Q: The target is cell division protein ZapC from Vibrio vulnificus: MLKPSDKWSWYFDKPSGRLMLDLGDRYLFQTNLSDKLLVDCAFSYNDFTVDDASAFQTFKECLSSLDLSEYRRDELTLYCVAAKRFHKPVQPKSWFFHSTGSDYQPSEGELVQLQNGLNQGLFIVLEAGDNASLVSCVELEGFMLSGSKSLSYGEAIKVMHDRMSTAARMNTLMPMALVG

The starting nanobody, numbered sequentially along its chain, is: QVQLVESGGALVQPGGSLRLSCAASGFILIFNSERWYRQAPGKEREWVAAIRAYDGSTTYEDSVKGRFTISRDDARNTVYLQMNSLKPEDTAVYYCAAGDPLLSDDPGDESAVDHWGQGTQVTVSS

Predicted starting complex, target first:
Amino acid sequence: MLKPSDKWSWYFDKPSGRLMLDLGDRYLFQTNLSDKLLVDCAFSYNDFTVDDASAFQTFKECLSSLDLSEYRRDELTLYCVAAKRFHKPVQPKSWFFHSTGSDYQPSEGELVQLQNGLNQGLFIVLEAGDNASLVSCVELEGFMLSGSKSLSYGEAIKVMHDRMSTAARMNTLMPMALVG
Amino acid sequence: QVQLVESGGALVQPGGSLRLSCAASGFILIFNSERWYRQAPGKEREWVAAIRAYDGSTTYEDSVKGRFTISRDDARNTVYLQMNSLKPEDTAVYYCAAGDPLLSDDPGDESAVDHWGQGTQVTVSS
Repeated sequence: MLKPSDKWSWYFDKPSGRLMLDLGDRYLFQTNLSDKLLVDCAFSYNDFTVDDASAFQTFKECLSSLDLSEYRRDELTLYCVAAKRFHKPVQPKSWFFHSTGSDYQPSEGELVQLQNGLNQGLFIVLEAGDNASLVSCVELEGFMLSGSKSLSYGEAIKVMHDRMSTAARMNTLMPMALVG
Repeated sequence: QVQLVESGGALVQPGGSLRLSCAASGFILIFNSERWYRQAPGKEREWVAAIRAYDGSTTYEDSVKGRFTISRDDARNTVYLQMNSLKPEDTAVYYCAAGDPLLSDDPGDESAVDHWGQGTQVTVSS
């Protein structure tokens, strides 16, 4: 089980083209954020801050209801922390998802459901805006956006709120397959 | 930037033991698995064993369960494969490999492998 440390630090690794988290003792976490997804400050050295540690704790607690191994939960939590801090501003890609027809305002750390003609899946809210939120895929098998595009576990996308519905309370009362 | 160097391959008699080493340079990716594969003459490469860097948990291919043990020494950045009760069918080139955490975590899926060693020959012969 990982415990956040003020000795952790972020850096951009030119050979892999990805943002890294240095965990000390030769251990690294390789994020899923490549250069095209990163804000400018991500390309410099950055401390792992108190805000990063707070986000880690919040996301890990929010993910505790999911049927994930501790290994997968820590991995997803770190994907979420990295994206919350370093993902560049992007436009919503809501055309991959069906409208729910409801007025909905999610909160950071909330689990939401998204769906289309191919599948449905759960996402965690990383950053909630007025009309759209940055969310991350929590499905180990990923989420099909179209016949030729998919999101991997932990991959982020920005989506309008009118595509979302709440999943948090139903997950704790029902098997995921029935809610699914 | 990550280099994997296997050593310890040798000729041994059936029933013998051998320990392979895989020394890594560079950093350990916390959510990677280090893995051993083997390729016998005229056969496709197959997965043998894996260990996760995160917690040291291990998995084994069925034919080696109970005979082979994978382990890790973090101080030396080295993964070991202890092979006991060796059989002629264990004859192969053994490869050390490491997998990208953004790819499949199935240790048998070679598409998840980012780095391969050069291999070390193990021969079990009476």

A: Every structure and binding outcome here comes from computation, and none from experiment.

Q: The first round changes the binder's Phe31 to Leu in CDR1, Ala53 to Phe in CDR2 and Asp105 to Glu in CDR3. What happens?

A: The combination is predicted to be probably damaging, so the starting design remains the parent sequence. Leu31 keeps the target's Phe29 and Glu75 but loses its Leu2, Tyr71, Asp74 and Leu78. Phe53 settles against target Tyr27, which alanine only grazes, while Glu105 gives up the salt bridge to target Arg72. The pose also shifts, and no single substitution can be blamed.

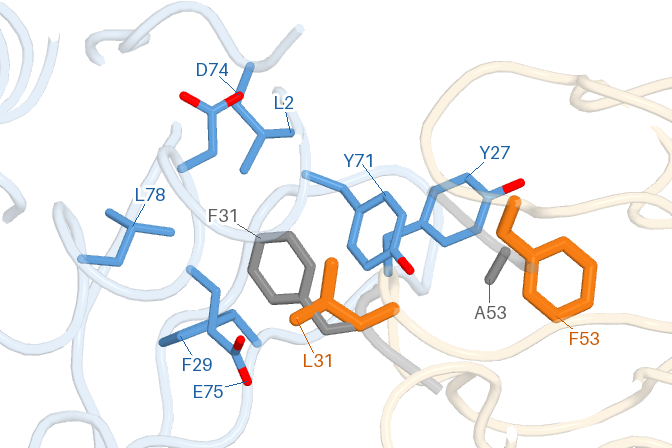
Phe31 to Leu and Ala53 to Phe, with old side chains gray, new ones orange, and target residues including Tyr27, Phe29 and Tyr71 blue. Here and below, any dashes link polar atoms that lie close in one sampled model; the text counts only contacts that most of the models share.

Q: What about Leu29 to Asn, in CDR1?

A: It is predicted to be damaging, with some doubt, and is not kept. Both side chains rest against target Leu28, but a polar amide may be a poorer partner for it. Nearby, binder Ile30 loses contact with target Phe29.

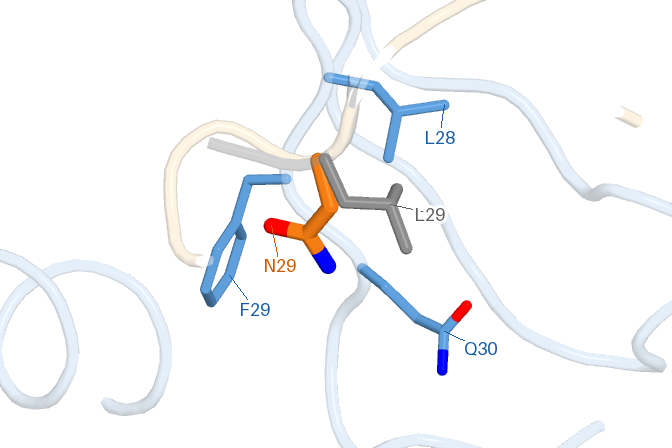
Leu29 to Asn, beside target Leu28, Phe29 and Gln30.

Q: And Leu29 to Asn together with Pro101 to Ile and Leu103 to Lys in CDR3?

A: This set is predicted to be advantageous, and all three enter the parent sequence. Asn29 still touches target Leu28. Where proline only brushes the target, Ile101 lies against target Tyr71, and position 103 has no lasting contact before or after. Since Asn29 alone is probably unfavorable, the gain presumably involves the CDR3 substitutions, though this round cannot separate them.

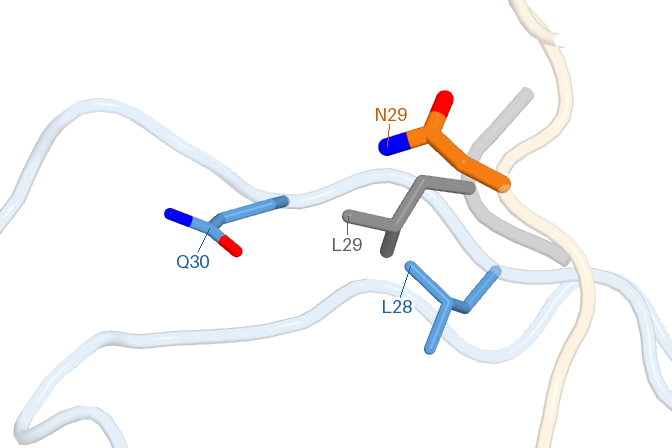
Leu29 to Asn, with target Leu28 and Gln30.

Q: How does Leu102 to Asn, also in CDR3, fare?

A: It is predicted to be damaging, and leucine stays. Asn102 keeps leucine's contacts with the target's helical Tyr71, Arg72 and Glu75, and adds hydrogen bonds to the latter two. Those bonds may not repay the cost of stripping water from an amide and giving up a hydrophobic side chain.

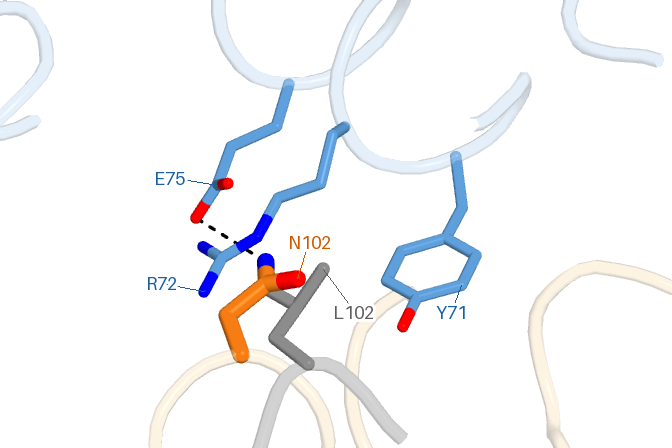
Leu102 to Asn, against target Tyr71, Arg72 and Glu75.

Q: What does Asn29 to Phe do in CDR1?

A: The substitution is predicted to be tolerated, with no real change, so the parent sequence stands. The ring reaches beyond target Leu28 to Met20 and Gln30, but binder Asp105 loses its contacts with target Tyr71. Gains and losses may cancel.

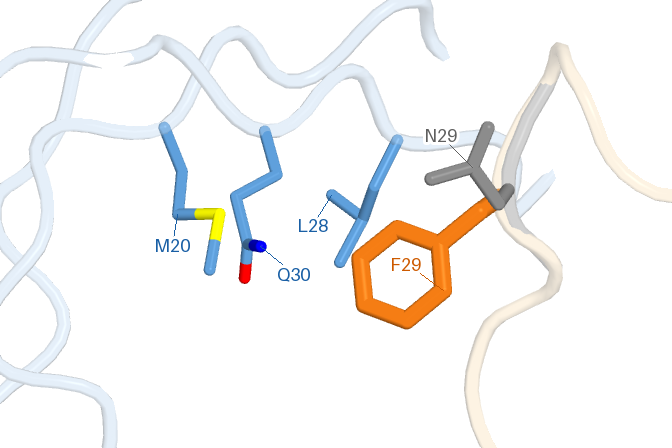
Asn29 to Phe, among target Met20, Leu28 and Gln30.

Q: Arg52 to Glu reverses a charge in CDR2. What follows?

A: The reversal is predicted to be tolerated, leaving things about level, and is not adopted. Arginine's hydrogen bond to target Tyr71 disappears and glutamate finds no steady partner, which suggests that this bond contributes little.

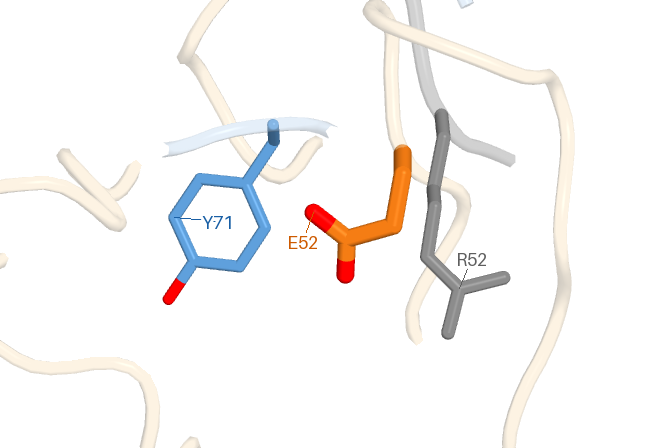
Arg52 to Glu, near target Tyr71.

Q: What about Leu102 to Ala in CDR3?

A: Alanine is predicted to be damaging and is dropped. It still touches target Tyr71 and Arg72 and keeps the backbone hydrogen bond to the latter, but no longer reaches target Glu75. Taken with the asparagine result, this suggests that the position needs both size and hydrophobic character.

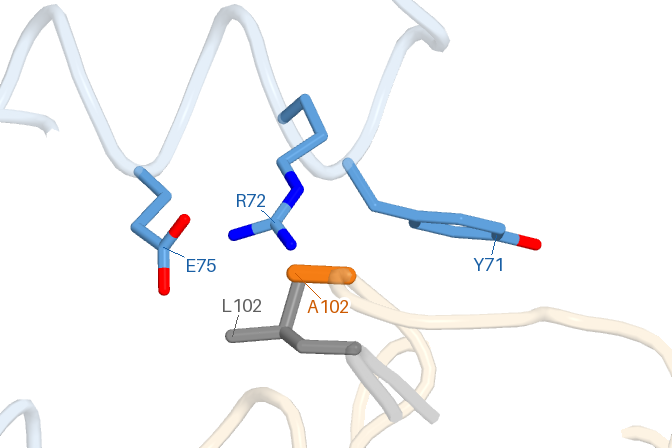
Leu102 to Ala, with target Tyr71, Arg72 and Glu75.

Q: And next door, Ile101 to Ala?

A: That is predicted to be severely damaging, so Ile101 remains. Alanine only skims target Tyr71 and Arg72, and binder Leu102 loses its backbone hydrogen bond to that arginine. Isoleucine's branched side chain plausibly both covers the tyrosine ring and holds the neighboring loop in place.

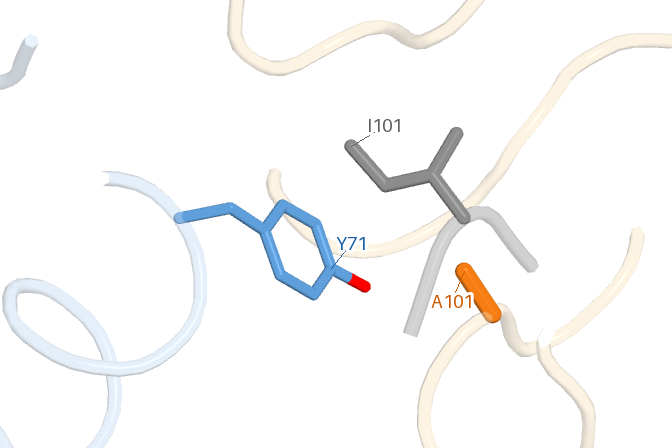
Ile101 to Ala, beside target Tyr71.

Q: What comes of Ile28 to Tyr in CDR1?

A: In this parent sequence it is predicted to be damaging, and it is set aside. Either residue lies against target Tyr27 and forms backbone hydrogen bonds with target Arg26 and Leu28. Binder Ile30 loses touch with target Leu2, but the contacts offer no clear explanation.

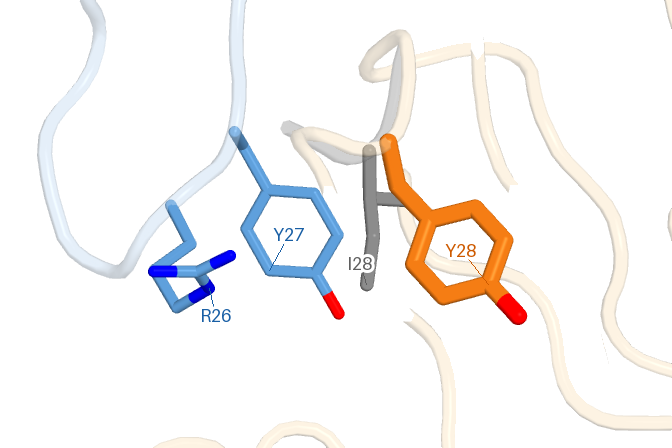
Ile28 to Tyr, alongside target Arg26 and Tyr27.

Q: Suppose Ile28 to Tyr comes with Ile30 to Ala and Asp105 to Met?

A: Together they are predicted to be severely damaging, and none is kept. Tyr28 preserves the old contacts. Ala30 retains its backbone bond to target Leu28 but loses isoleucine's packing against target Leu2, Leu23, Tyr27 and Phe29. Met105 touches target Tyr71 and Gly180 without aspartate's hydrogen bond to the tyrosine. Vacating the hydrophobic patch at binder position 30 is a plausible cause, though this round does not isolate it.

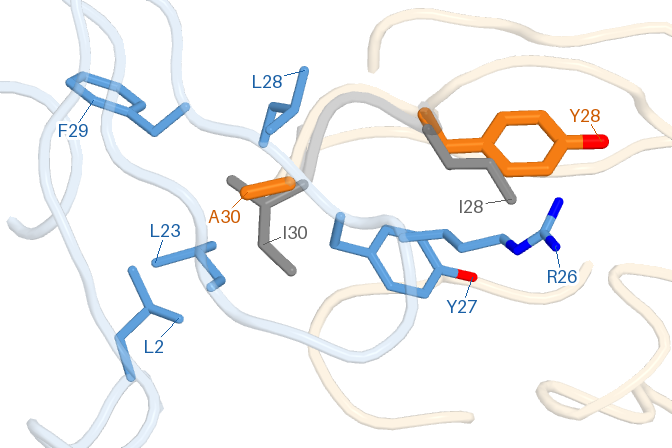
Ile30 to Ala and Ile28 to Tyr, with target residues including Leu2, Leu23, Tyr27 and Phe29.

Q: How about Tyr54 to Arg in CDR2?

A: Arginine is predicted to be highly damaging, and tyrosine stays. Tyr54 nestles among target Met1, Leu2, Glu70, Tyr71 and Asp74, hydrogen bonding to the Met1 backbone and to that aspartate. Arg54 still touches target Tyr71 and forms salt bridges with target Glu70 and Asp74, but loses the target's N-terminal residues. Pairing charges apparently cannot replace the fit of the ring and its hydroxyl.

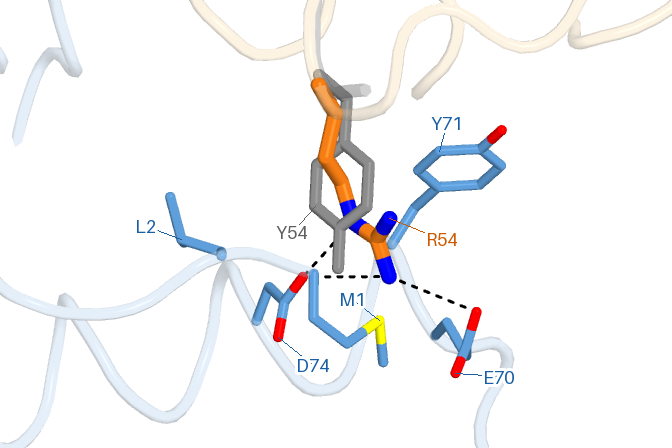
Tyr54 to Arg, among target Met1, Leu2, Glu70, Tyr71 and Asp74.

Q: And Ser57 to Arg, in the same loop?

A: It is predicted to be slightly advantageous and joins the parent sequence. Neither residue makes a lasting contact with the target. Binder Tyr54 gains a hydrogen bond to the backbone of target Glu70, so the effect may be indirect, but the cause is uncertain.

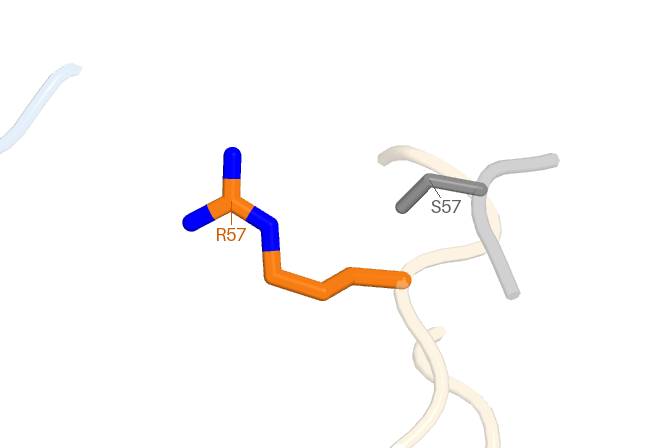
Ser57 to Arg, with no target residue close enough to be drawn.

Q: Asn29 to Leu restores the starting residue in CDR1. What is the result?

A: The reversion is predicted to be slightly advantageous and is carried forward. The partner is still target Leu28, which a nonpolar side chain may suit a little better. This agrees with the second round and suggests that Asn29 is only a passenger in the third.

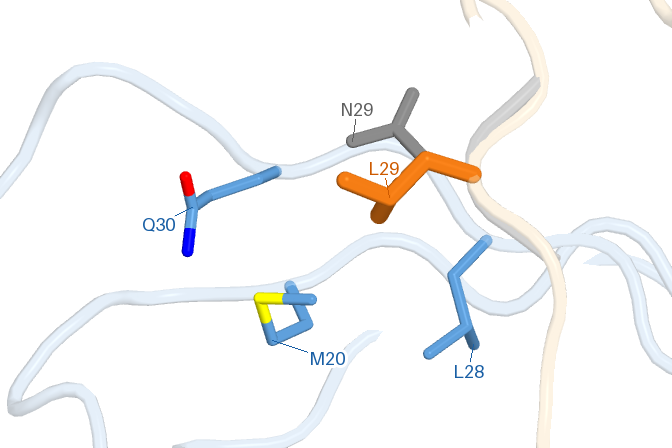
Asn29 to Leu, near target Met20, Leu28 and Gln30.

Q: What does Tyr54 to Phe do in CDR2?

A: Removing the hydroxyl is predicted to be damaging, so the parent sequence keeps tyrosine. Phenylalanine touches the same residues but cannot make the hydrogen bonds to target Asp74 and the backbones of target Met1 and Glu70. With the arginine result, this implies that both ring and hydroxyl matter.

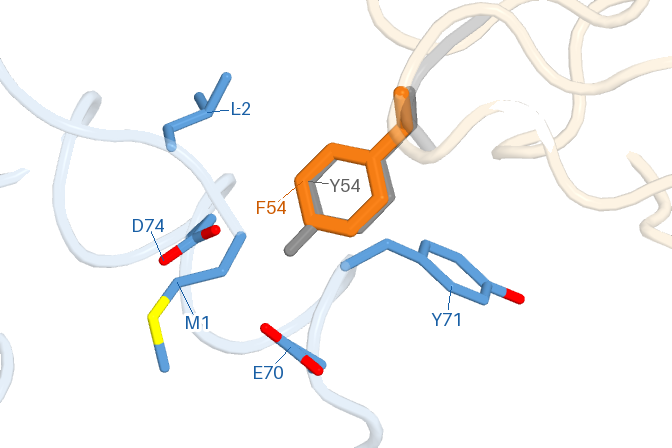
Tyr54 to Phe, with target Met1, Leu2, Glu70, Tyr71 and Asp74.

Q: What about Phe31 to Leu on its own?

A: Alone it is predicted to be tolerated, with no net gain, and Phe31 stays. Leucine holds on to target Phe29 and Glu75 while letting go of target Tyr71 and Asp74. A smaller hydrophobic residue seems sufficient, at least in this parent sequence.

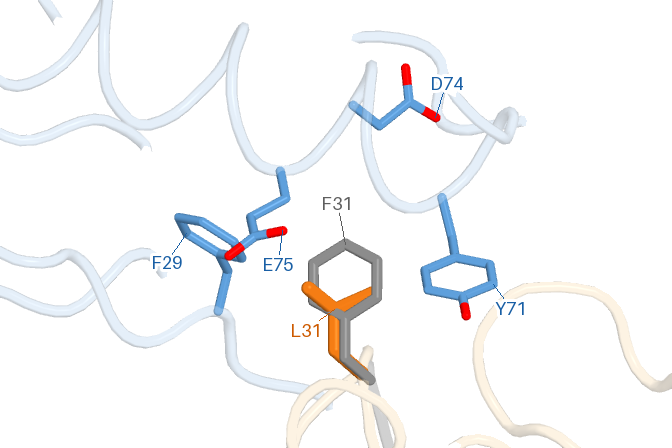
Phe31 to Leu, among target Phe29, Tyr71, Asp74 and Glu75.

Q: And its CDR1 neighbor, Ile30 to Phe?

A: This one is predicted to be damaging and is not retained. The ring keeps the backbone bond and touches target Leu2, Leu23 and Tyr27, but loses packing against target Leu28 and Phe29. Binder Tyr54 also loses its bond to target Met1. The bulkier, flat side chain may fit poorly and disturb its neighbors.

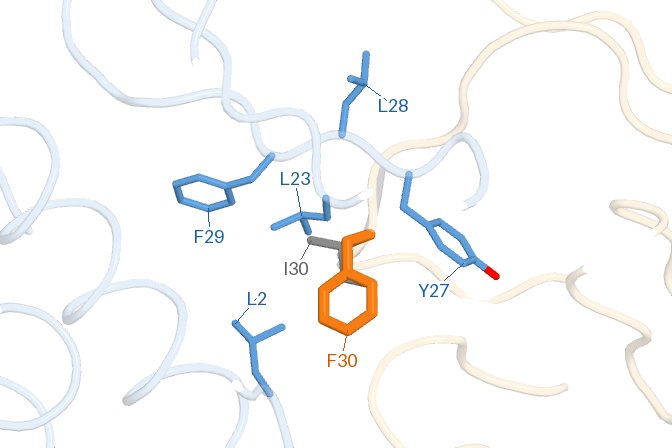
Ile30 to Phe, with target Leu2, Leu23, Tyr27, Leu28 and Phe29.

Q: How does Ile28 to Tyr fare now that the parent sequence has Leu29 and Arg57?

A: Here it is predicted to be tolerated, making little difference, and isoleucine is retained. The backbone bonds to target Arg26 and Leu28 and the contact with target Tyr27 again survive. The contacts do not explain why the outcome depends on the parent sequence.

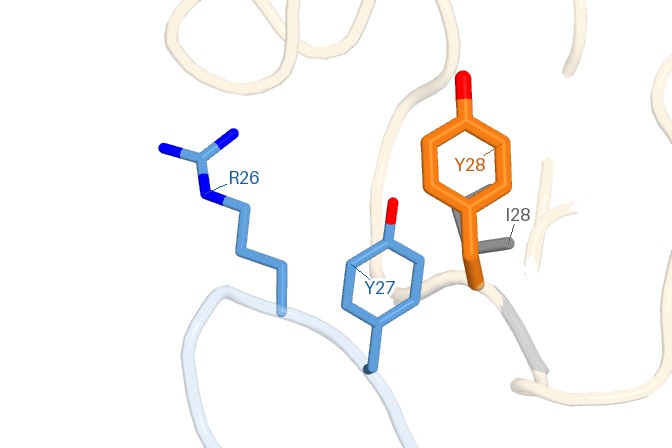
Ile28 to Tyr, next to target Arg26 and Tyr27.

Q: What happens with Phe31 to His in CDR1?

A: Histidine is predicted to be damaging, and the parent sequence is unchanged. It touches only target Tyr71, losing target Phe29, Asp74 and Glu75. Since leucine is tolerated here, hydrophobic character appears to matter more than having a ring.

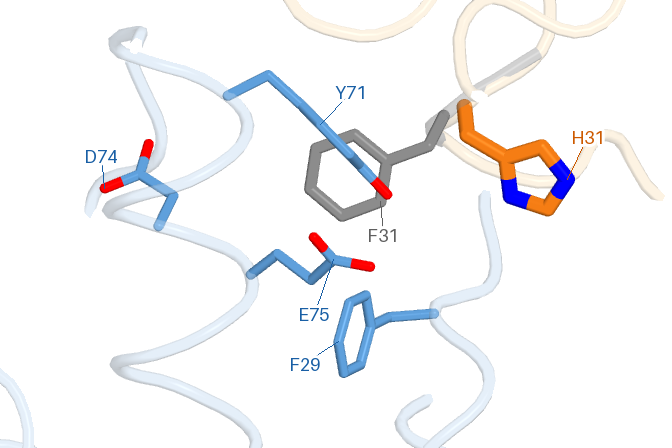
Phe31 to His, with target Phe29, Tyr71, Asp74 and Glu75.

Q: Which design comes out best overall?

A: It is the one carrying Ser57 to Arg, Pro101 to Ile and Leu103 to Lys, a combination predicted to be strongly advantageous over the start: QVQLVESGGALVQPGGSLRLSCAASGFILIFNSERWYRQAPGKEREWVAAIRAYDGRTTYEDSVKGRFTISRDDARNTVYLQMNSLKPEDTAVYYCAAGDILKSDDPGDESAVDHWGQGTQVTVSS

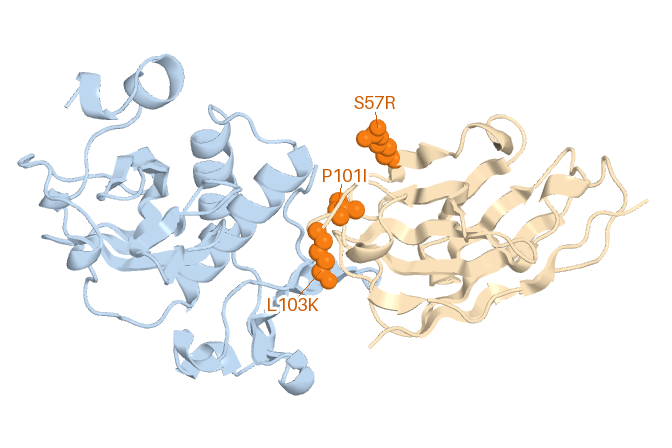
The whole final complex, with the target pale blue, the binder pale orange and side chains that differ from the start as orange spheres.

Q: What does this target want from a binder?

A: The predictions favor a CDR1 whose backbone, at positions 28 and 30, pairs with the target's backbone at Arg26 and Leu28. Binder Ile30 suits the adjoining hydrophobic patch, and position 31 does best with a hydrophobic residue such as phenylalanine or leucine. Leucine has a small edge over asparagine at binder position 29.

In CDR2 they favor Tyr54, whose ring and hydroxyl link the target's N-terminus to the helix bearing its Glu70 and Asp74. In CDR3 they favor large aliphatic side chains, with Ile101 on target Tyr71 and Leu102 across target Tyr71, Arg72 and Glu75. Binder position 52 is more forgiving, and Arg57 brings a slight predicted benefit without steady contact.

The predictions argue against shrinking binder positions 101 or 102, putting phenylalanine at 30 or histidine at 31, and removing the hydroxyl at 54. They also disfavor arginine at 54 and asparagine at 102, even though these offer new salt bridges or hydrogen bonds.